# A nanobody interface with holo-[acyl-carrier-protein] synthase

The target is holo-[acyl-carrier-protein] synthase from a Gemmatimonadales bacterium. All structures here are predictions, and the changes in binding are calculated from them rather than measured.

Target sequence: MVSSVTLIGVGIDLIDLERVRTLLARKGEQAMTRFFSAGERDYLATRPDATGHAAARIAAKEAVYKAMQALDGARAIGWREIEVSRDGEGKPAIALHGLAARLSDESGGLRIQVSLTHSATSAGAIAIVEAP

Starting nanobody: EVQLVESGGGLVQPGGSLRLSCAASGYSVSRYVNGWYRQAPGKGREFVAAIDLLGDTEYADSVKGRFTISRDNSKNTVYLQMNSLRAEDTAVYYCAARYYFYPKKTYWGQGTQVTVSS

Folding the sequences together gives this model.
Amino acid sequence: MVSSVTLIGVGIDLIDLERVRTLLARKGEQAMTRFFSAGERDYLATRPDATGHAAARIAAKEAVYKAMQALDGARAIGWREIEVSRDGEGKPAIALHGLAARLSDESGGLRIQVSLTHSATSAGAIAIVEAP
Amino acid sequence: EVQLVESGGGLVQPGGSLRLSCAASGYSVSRYVNGWYRQAPGKGREFVAAIDLLGDTEYADSVKGRFTISRDNSKNTVYLQMNSLRAEDTAVYYCAARYYFYPKKTYWGQGTQVTVSS
């Protein structure tokens, strides 16, 4: 027996680390609370170079956001509604909240996979979103 | 993909008010830096107001206290409330949008004419 899934979308985003660095230097507390959950902020506080890790997570949130846009109402999804967490193996994973979680529930529970990377100057992420 | 459509321009007397609207599609106004620019005949395009993705606003000195930028995320629309209008505010007003984190491109609307004349 073969299970089928429906591809909802694929998203990709690229972010200049310098733009993130500038935002954090000028408006750090505002930016951190706008983009990140408490858990994400706690994680970032443990990193020697928070800028790269923050940028990668922003890229992941945007990639997931783009991948969800085929769903009605998805334009209104906020930054913190797409939380970057880690699974039991320490790999990046996505937790949905608020409107994003409701849209996922209405679609039968979305499956979301992400891959994150960064270099000295850029961060990027790809997201694949499927419905059962 | 990204489209911005201005409306609300027109002819108004000095001291009057107008509210410009910029209806956006192809992106969420809450996720971009949104702004208003204007261009009078024979002059370059000049900055008027901006609202960033944190909700903070910035204004040109010539309009501070008279103009207010805002956005309505539910309508995906950016506004410019213009009060105490003067003849020197006469221009074509353009809305603009830019992705903050990788700003390769600024998206522009078609413009809406504001004329302040007695």

Numbering runs sequentially along each chain and follows no antibody scheme.

The starting design engages the target with all three loops. In CDR1, R31 forms a salt bridge with target E62 and lies against Y65 and W79. In CDR2, L53 and L54 cover the target's K27 to F35 stretch, while D56 pairs with target K27. CDR3 sets F101 among target I15, V20, L23, F35, I58 and W79, with Y99, Y100 and Y102 on the surrounding surface.

## The CDR1 edge and the CDR3 flanks

The first mutant, S28G/V29I/Y100F, is predicted to be beneficial and becomes the best design so far. S28 rests against target R75, whereas G28 makes a backbone hydrogen bond to target Y65, and binder Y27 settles onto target Y65, K66 and Q69. F100 gives up the tyrosine's hydrogen bonds to the target backbone but still lies on target R19 and L23. Position 29 has no lasting contact either way. Glycine may let CDR1 sit closer, though the three effects cannot be separated.

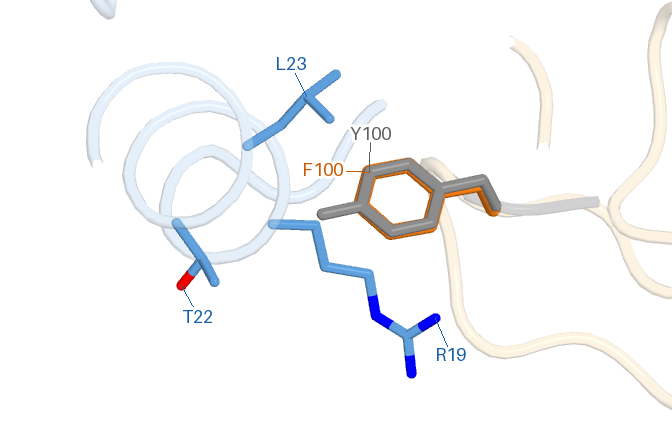
Y100F beside target R19, T22 and L23, with the old side chain gray, the new one orange and the target blue. Dashes in these pictures mark polar contacts in a single prediction; a bond that most other predictions lack is treated as absent in the text.

G28S/Y102N is disfavored by the calculation. With serine restored, the hydrogen bond to target Y65 disappears, along with the packing of binder Y27. N102 trades packing against target L14 for a hydrogen bond to its backbone. The CDR1 reversal supports a role for glycine, although N102 may also cost something.

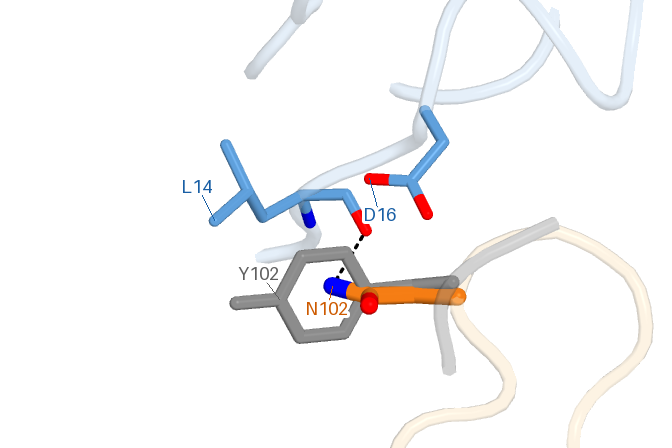
Y102N next to target L14 and D16.

By the model, Y27F/Y102S is less likely to bind than the best design so far. F27 only grazes target Y65 and R75, suggesting that the hydroxyl helps seat the ring. S102, like asparagine, bonds to the backbone of target L14 but no longer packs against that residue.

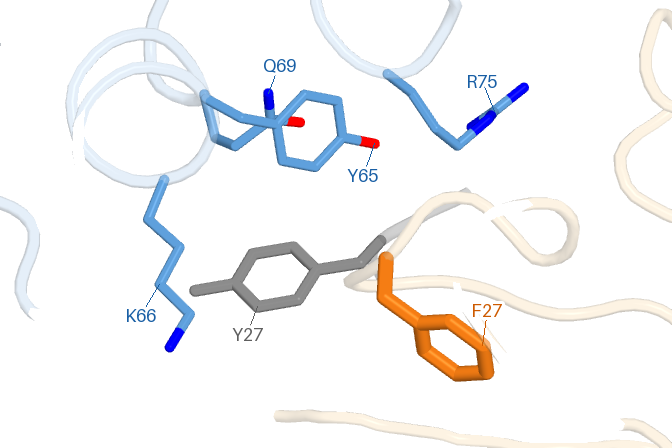
Y27F with target Y65, K66, Q69 and R75.

## CDR2 and the tip of CDR3

D52E/L53I/Y102R is predicted to be neutral and is not kept. E52 loses the salt bridge that D52 makes with target K27. I53 stays on target F35 and adds L23, but drops a backbone hydrogen bond to R34. R102 lies against target L14 as the tyrosine does. Gains and losses may be cancelling.

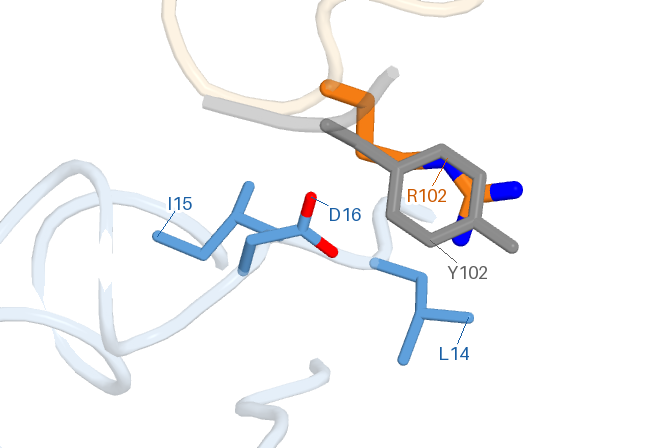
Y102R alongside target L14, I15 and D16.

The calculation strongly disfavors S30D/L54P/F101I. The model cannot place this nanobody reliably, so there are no new contacts to interpret. S30 only brushes the target in the best design so far, while L54 and F101 both pack extensively, making their replacement the likelier cause.

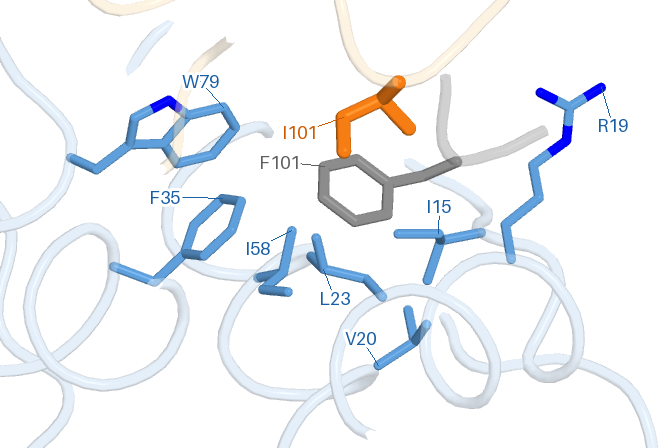
F101I with target residues including I15, V20, L23, F35 and I58.

R98Q/Y102R is more likely to bind, by the model, and both substitutions are carried forward. Q98 has no stable partner, but it removes a positive charge from beside target R19. R102 keeps the packing against target L14 and adds a salt bridge to D16. Both plausibly improve the charge match at a surface where basic and acidic residues lie close together.

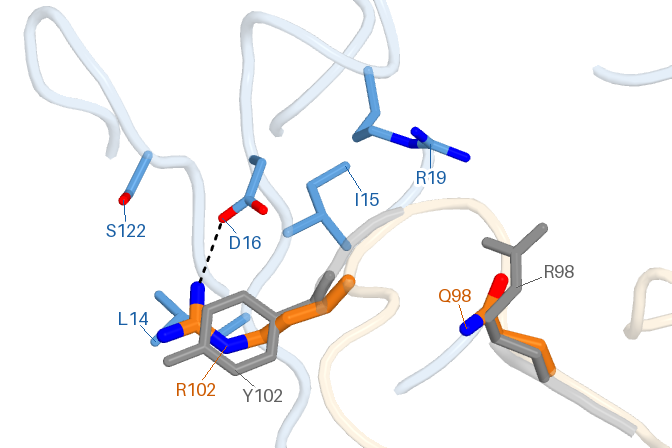
R98Q and Y102R near target L14, D16 and R19.

L54D/F101H/R102V is predicted to be strongly deleterious. D54 gains a salt bridge to target K27 but leaves Q30 and A31. H101 turns toward target D13 and E62, losing V20, L23, F35 and the backbone bond to D16. V102 lies along the target's L14 to D16 strand without a salt bridge. The new polar contacts seem a poor exchange for buried nonpolar surface.

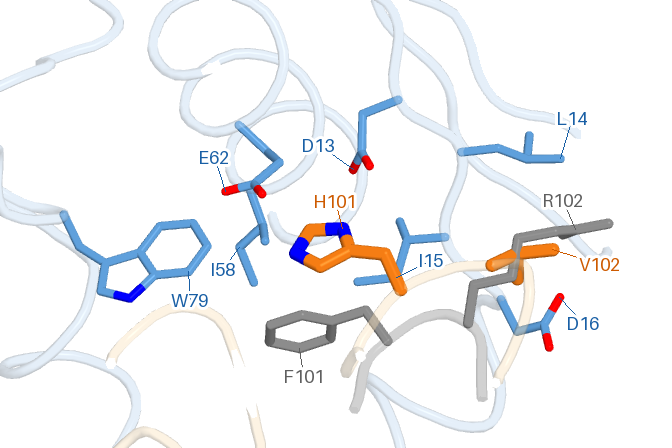
F101H and R102V with target D13 to D16, I58, E62 and W79.

The calculation favors L53I/K105E, which becomes the best design so far. I53 retains leucine's contacts with target R34 and F35, and position 105 has no persistent contact before or after. Elsewhere, binder L54 gains a backbone hydrogen bond to target Q30, and binder R102 now pairs with target D13, though it also nears the positive K66. The substituted residues' own contacts do not explain the gain.

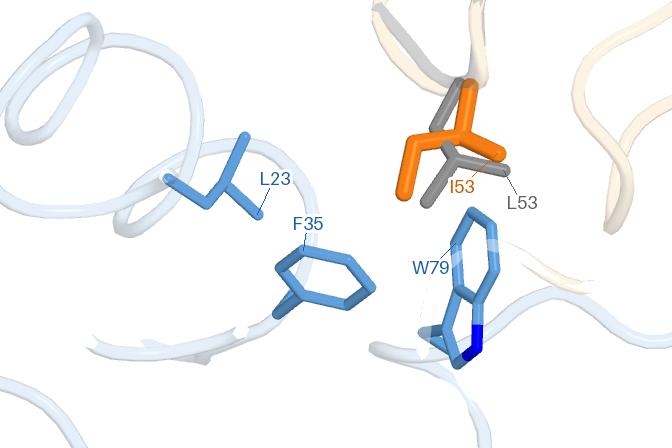
L53I beside target L23, F35 and W79.

## The helical face and the hydrophobic pocket

R31L/L54Y is much less likely to bind, by the model, which finds no dependable arrangement for the complex. Leucine cannot reproduce R31's salt bridge to target E62 or its hydrogen bond to the backbone of target I77. Tyrosine may also be too bulky for L54's place against target Q30 and A31.

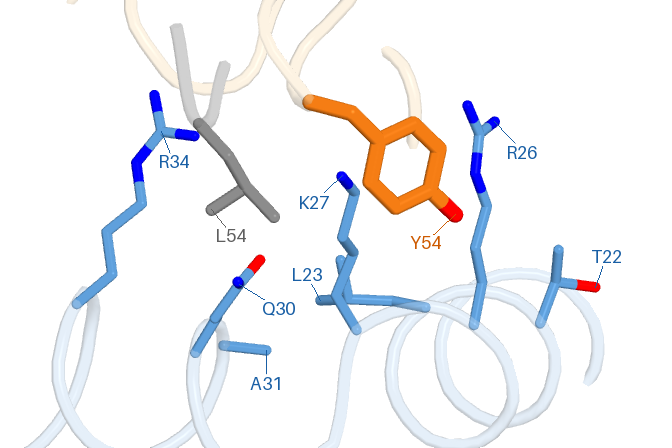
L54Y with target residues including K27, Q30, A31 and R34.

For R31S/F101L, the prediction is strongly deleterious, and the binding geometry is again uncertain. Serine lacks the reach and charge to pair with target E62, and leucine would probably fill less of the pocket than F101 does. Either loss could account for the result.

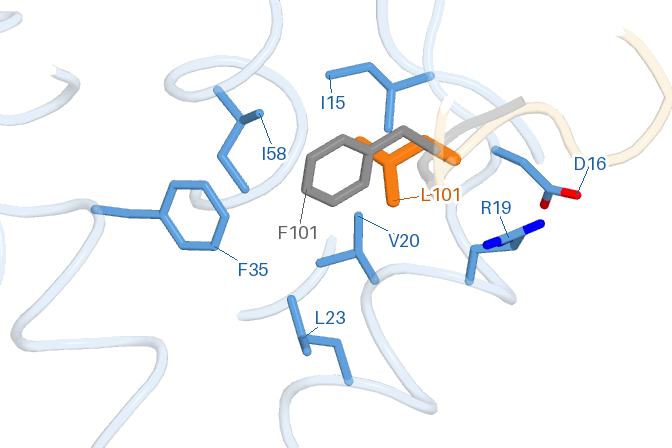
F101L with target residues including I15, V20, L23, F35 and I58.

D52T/F100M is heavily disfavored by the calculation. T52 loses the salt bridge to target K27. M100 keeps the backbone hydrogen bond to target R19 and the contact with L23, but no longer packs against R19. A flat ring may suit that arginine better than a flexible chain does. Since the neutral mutant containing D52E also loses the bridge, that loss alone may not explain so large a drop.

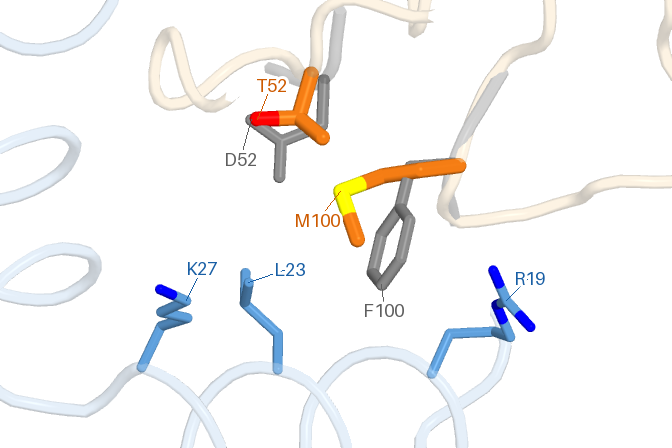
D52T and F100M with target R19, L23 and K27.

The model makes S30N/L54S far less likely to bind. N30 loses only glancing contacts. S54 touches target R34 and hydrogen-bonds to it through the backbone, but lets go of K27, Q30 and A31. Leucine's value probably lies in covering the nonpolar parts of this otherwise polar stretch.

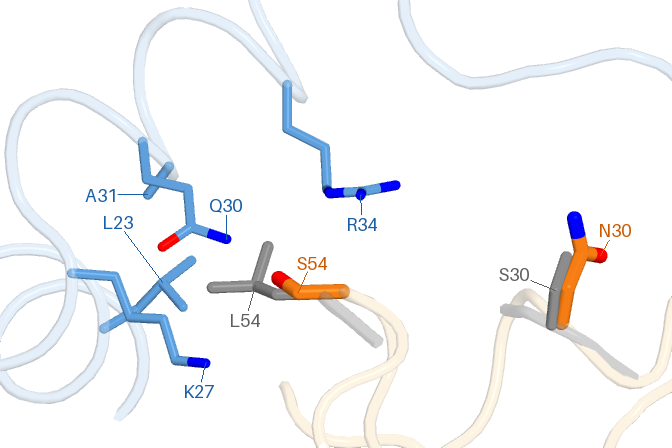
S30N and L54S with target L23, K27, Q30, A31 and R34.

G28F/F101Y is predicted to be highly deleterious. F28 lies on target Y65, Q69 and R75, but the backbone bond to Y65 and the packing of binder Y27 are gone. Y101 hydrogen-bonds to target E62 and keeps the backbone bond to D16, while leaving V20, L23 and F35. As with histidine, a polar ring appears to be drawn away from the pocket's hydrophobic side.

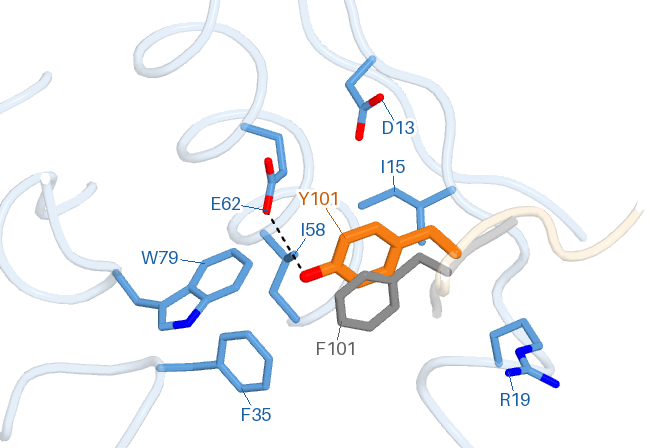
F101Y among target residues including I15, I58, E62 and W79.

The calculation weighs heavily against R31L/R102W. L31 packs against target F35, E62 and W79, without arginine's salt bridge or hydrogen bond, and binder Y27 and G28 lose their hold on target Y65. W102 covers target L14 to D16 but forfeits the bridge to D13 and the bond to the L14 backbone. A new pairing of binder D52 with target R26 does not compensate, suggesting that the target's acidic sites need more than nonpolar contact.

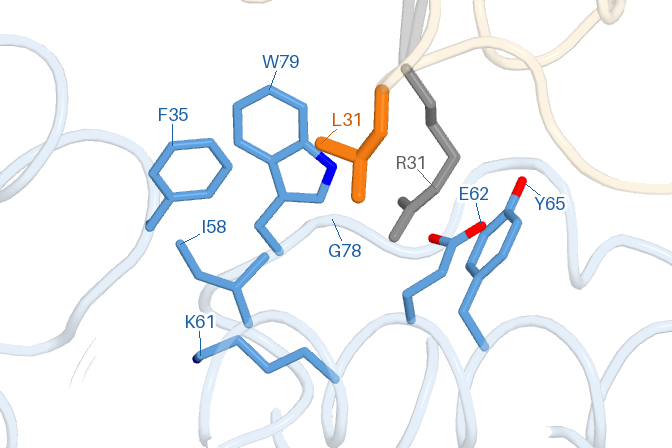
R31L near target F35, E62, Y65 and W79.

L54I/F101I is much less likely to bind, by the model. I54 touches the same target residues as leucine but loses the backbone bond to target Q30. I101 shifts toward target D13, E62 and W79, giving up V20, L23, F35, I58 and the backbone bond to D16. Binder R102 also loses its hydrogen bond to target L14. Both new residues are hydrophobic, so shape appears to matter too.

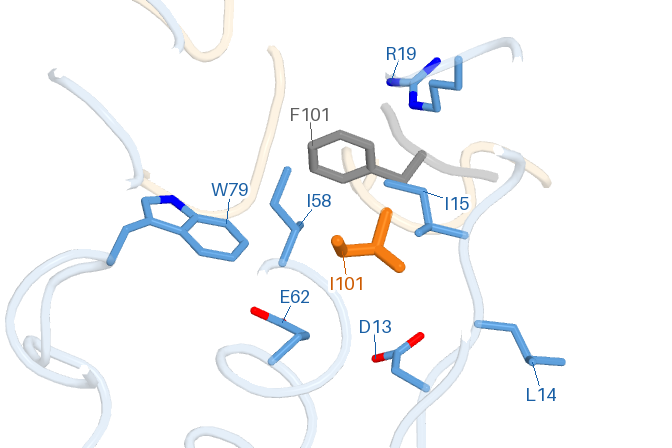
F101I with target residues including D13, I15, E62 and W79.

## The rim of the site

I53V/Y99L is strongly disfavored by the calculation. V53 preserves the contacts with target R34 and F35. L99 finds no stable partner, whereas Y99 hydrogen-bonds to target D13 and lies against D13, I15 and E62. This points to the missing tyrosine, although its effect is not isolated.

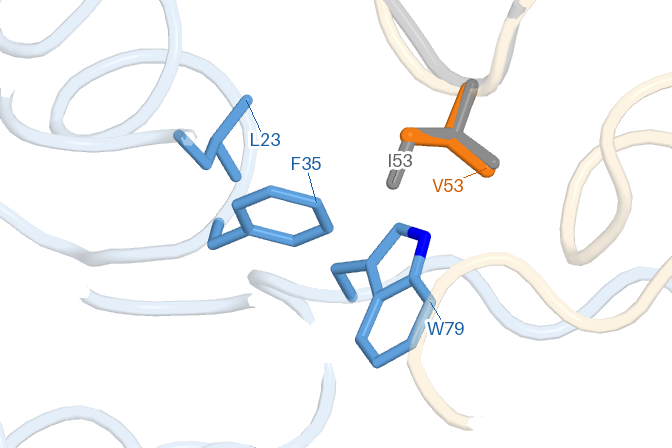
I53V beside target L23, F35 and W79.

Y27F/D56N is predicted to be severely deleterious. F27 leaves target Y65, K66 and Q69 and merely brushes R75, while binder G28 loses its backbone bond to target Y65. N56 exchanges the salt bridge with target K27 for a hydrogen bond to Q30. Both mutants containing F27 lose CDR1 packing, but the lost charge may contribute here as well.

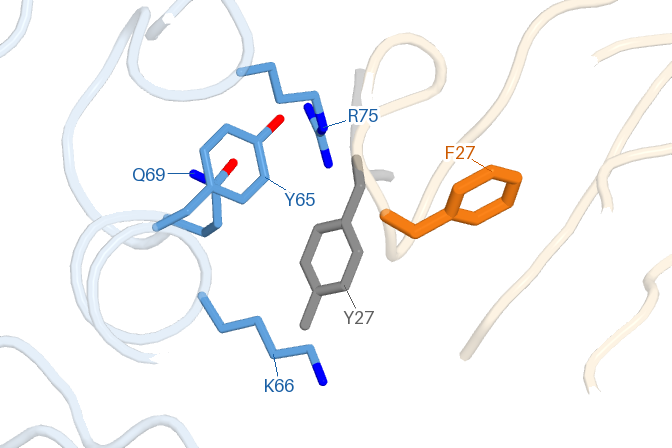
Y27F shown with target Y65, K66, Q69 and R75.

## The whole interface

The best design overall is the one reached with L53I/K105E. It carries S28G/V29I/L53I/R98Q/Y100F/Y102R/K105E, has a confidently predicted interface and is far more likely to bind than the starting nanobody, by the model.

Final sequence: EVQLVESGGGLVQPGGSLRLSCAASGYGISRYVNGWYRQAPGKGREFVAAIDILGDTEYADSVKGRFTISRDNSKNTVYLQMNSLRAEDTAVYYCAAQYFFRPKETYWGQGTQVTVSS

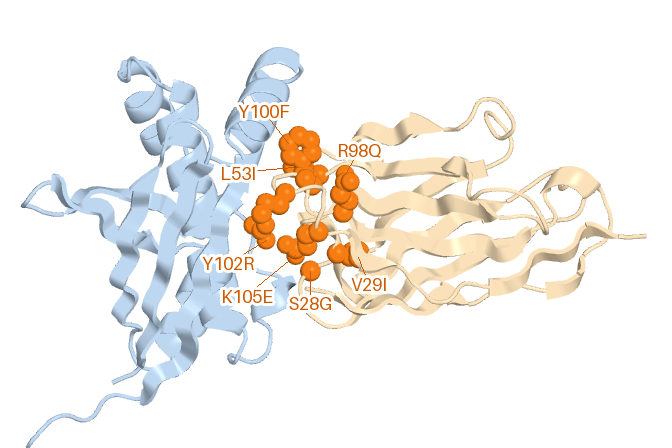
The final complex, with the target pale blue, the binder pale orange and the side chains that differ from the start as orange spheres.

The predictions favor a hydrophobic center, with binder F101 in the pocket formed by target I15, V20, L23, F35 and I58. Beside it, they favor F100 over target R19 and L23, an aliphatic residue such as I53 on target F35, and L54 across target K27, Q30, A31 and R34.

Around that center, the model prefers matched charges: binder R31 for target E62, R102 for target D13 or D16, D52 and D56 for target K27, and an uncharged residue at 98, where arginine sits close to target R19. Tyrosine suits binder positions 27 and 99, and glycine at 28 appears to let CDR1 settle onto target Y65.

The predictions argue against polar or aliphatic replacements for F101, giving up leucine at 54, removing the charge at 31, adding a side chain at 28 and replacing Y27 or Y99. Every mutant combines substitutions, so these preferences are inferences, firmest where the same contacts are lost repeatedly. In these models, a new hydrogen bond or salt bridge seldom makes up for lost packing.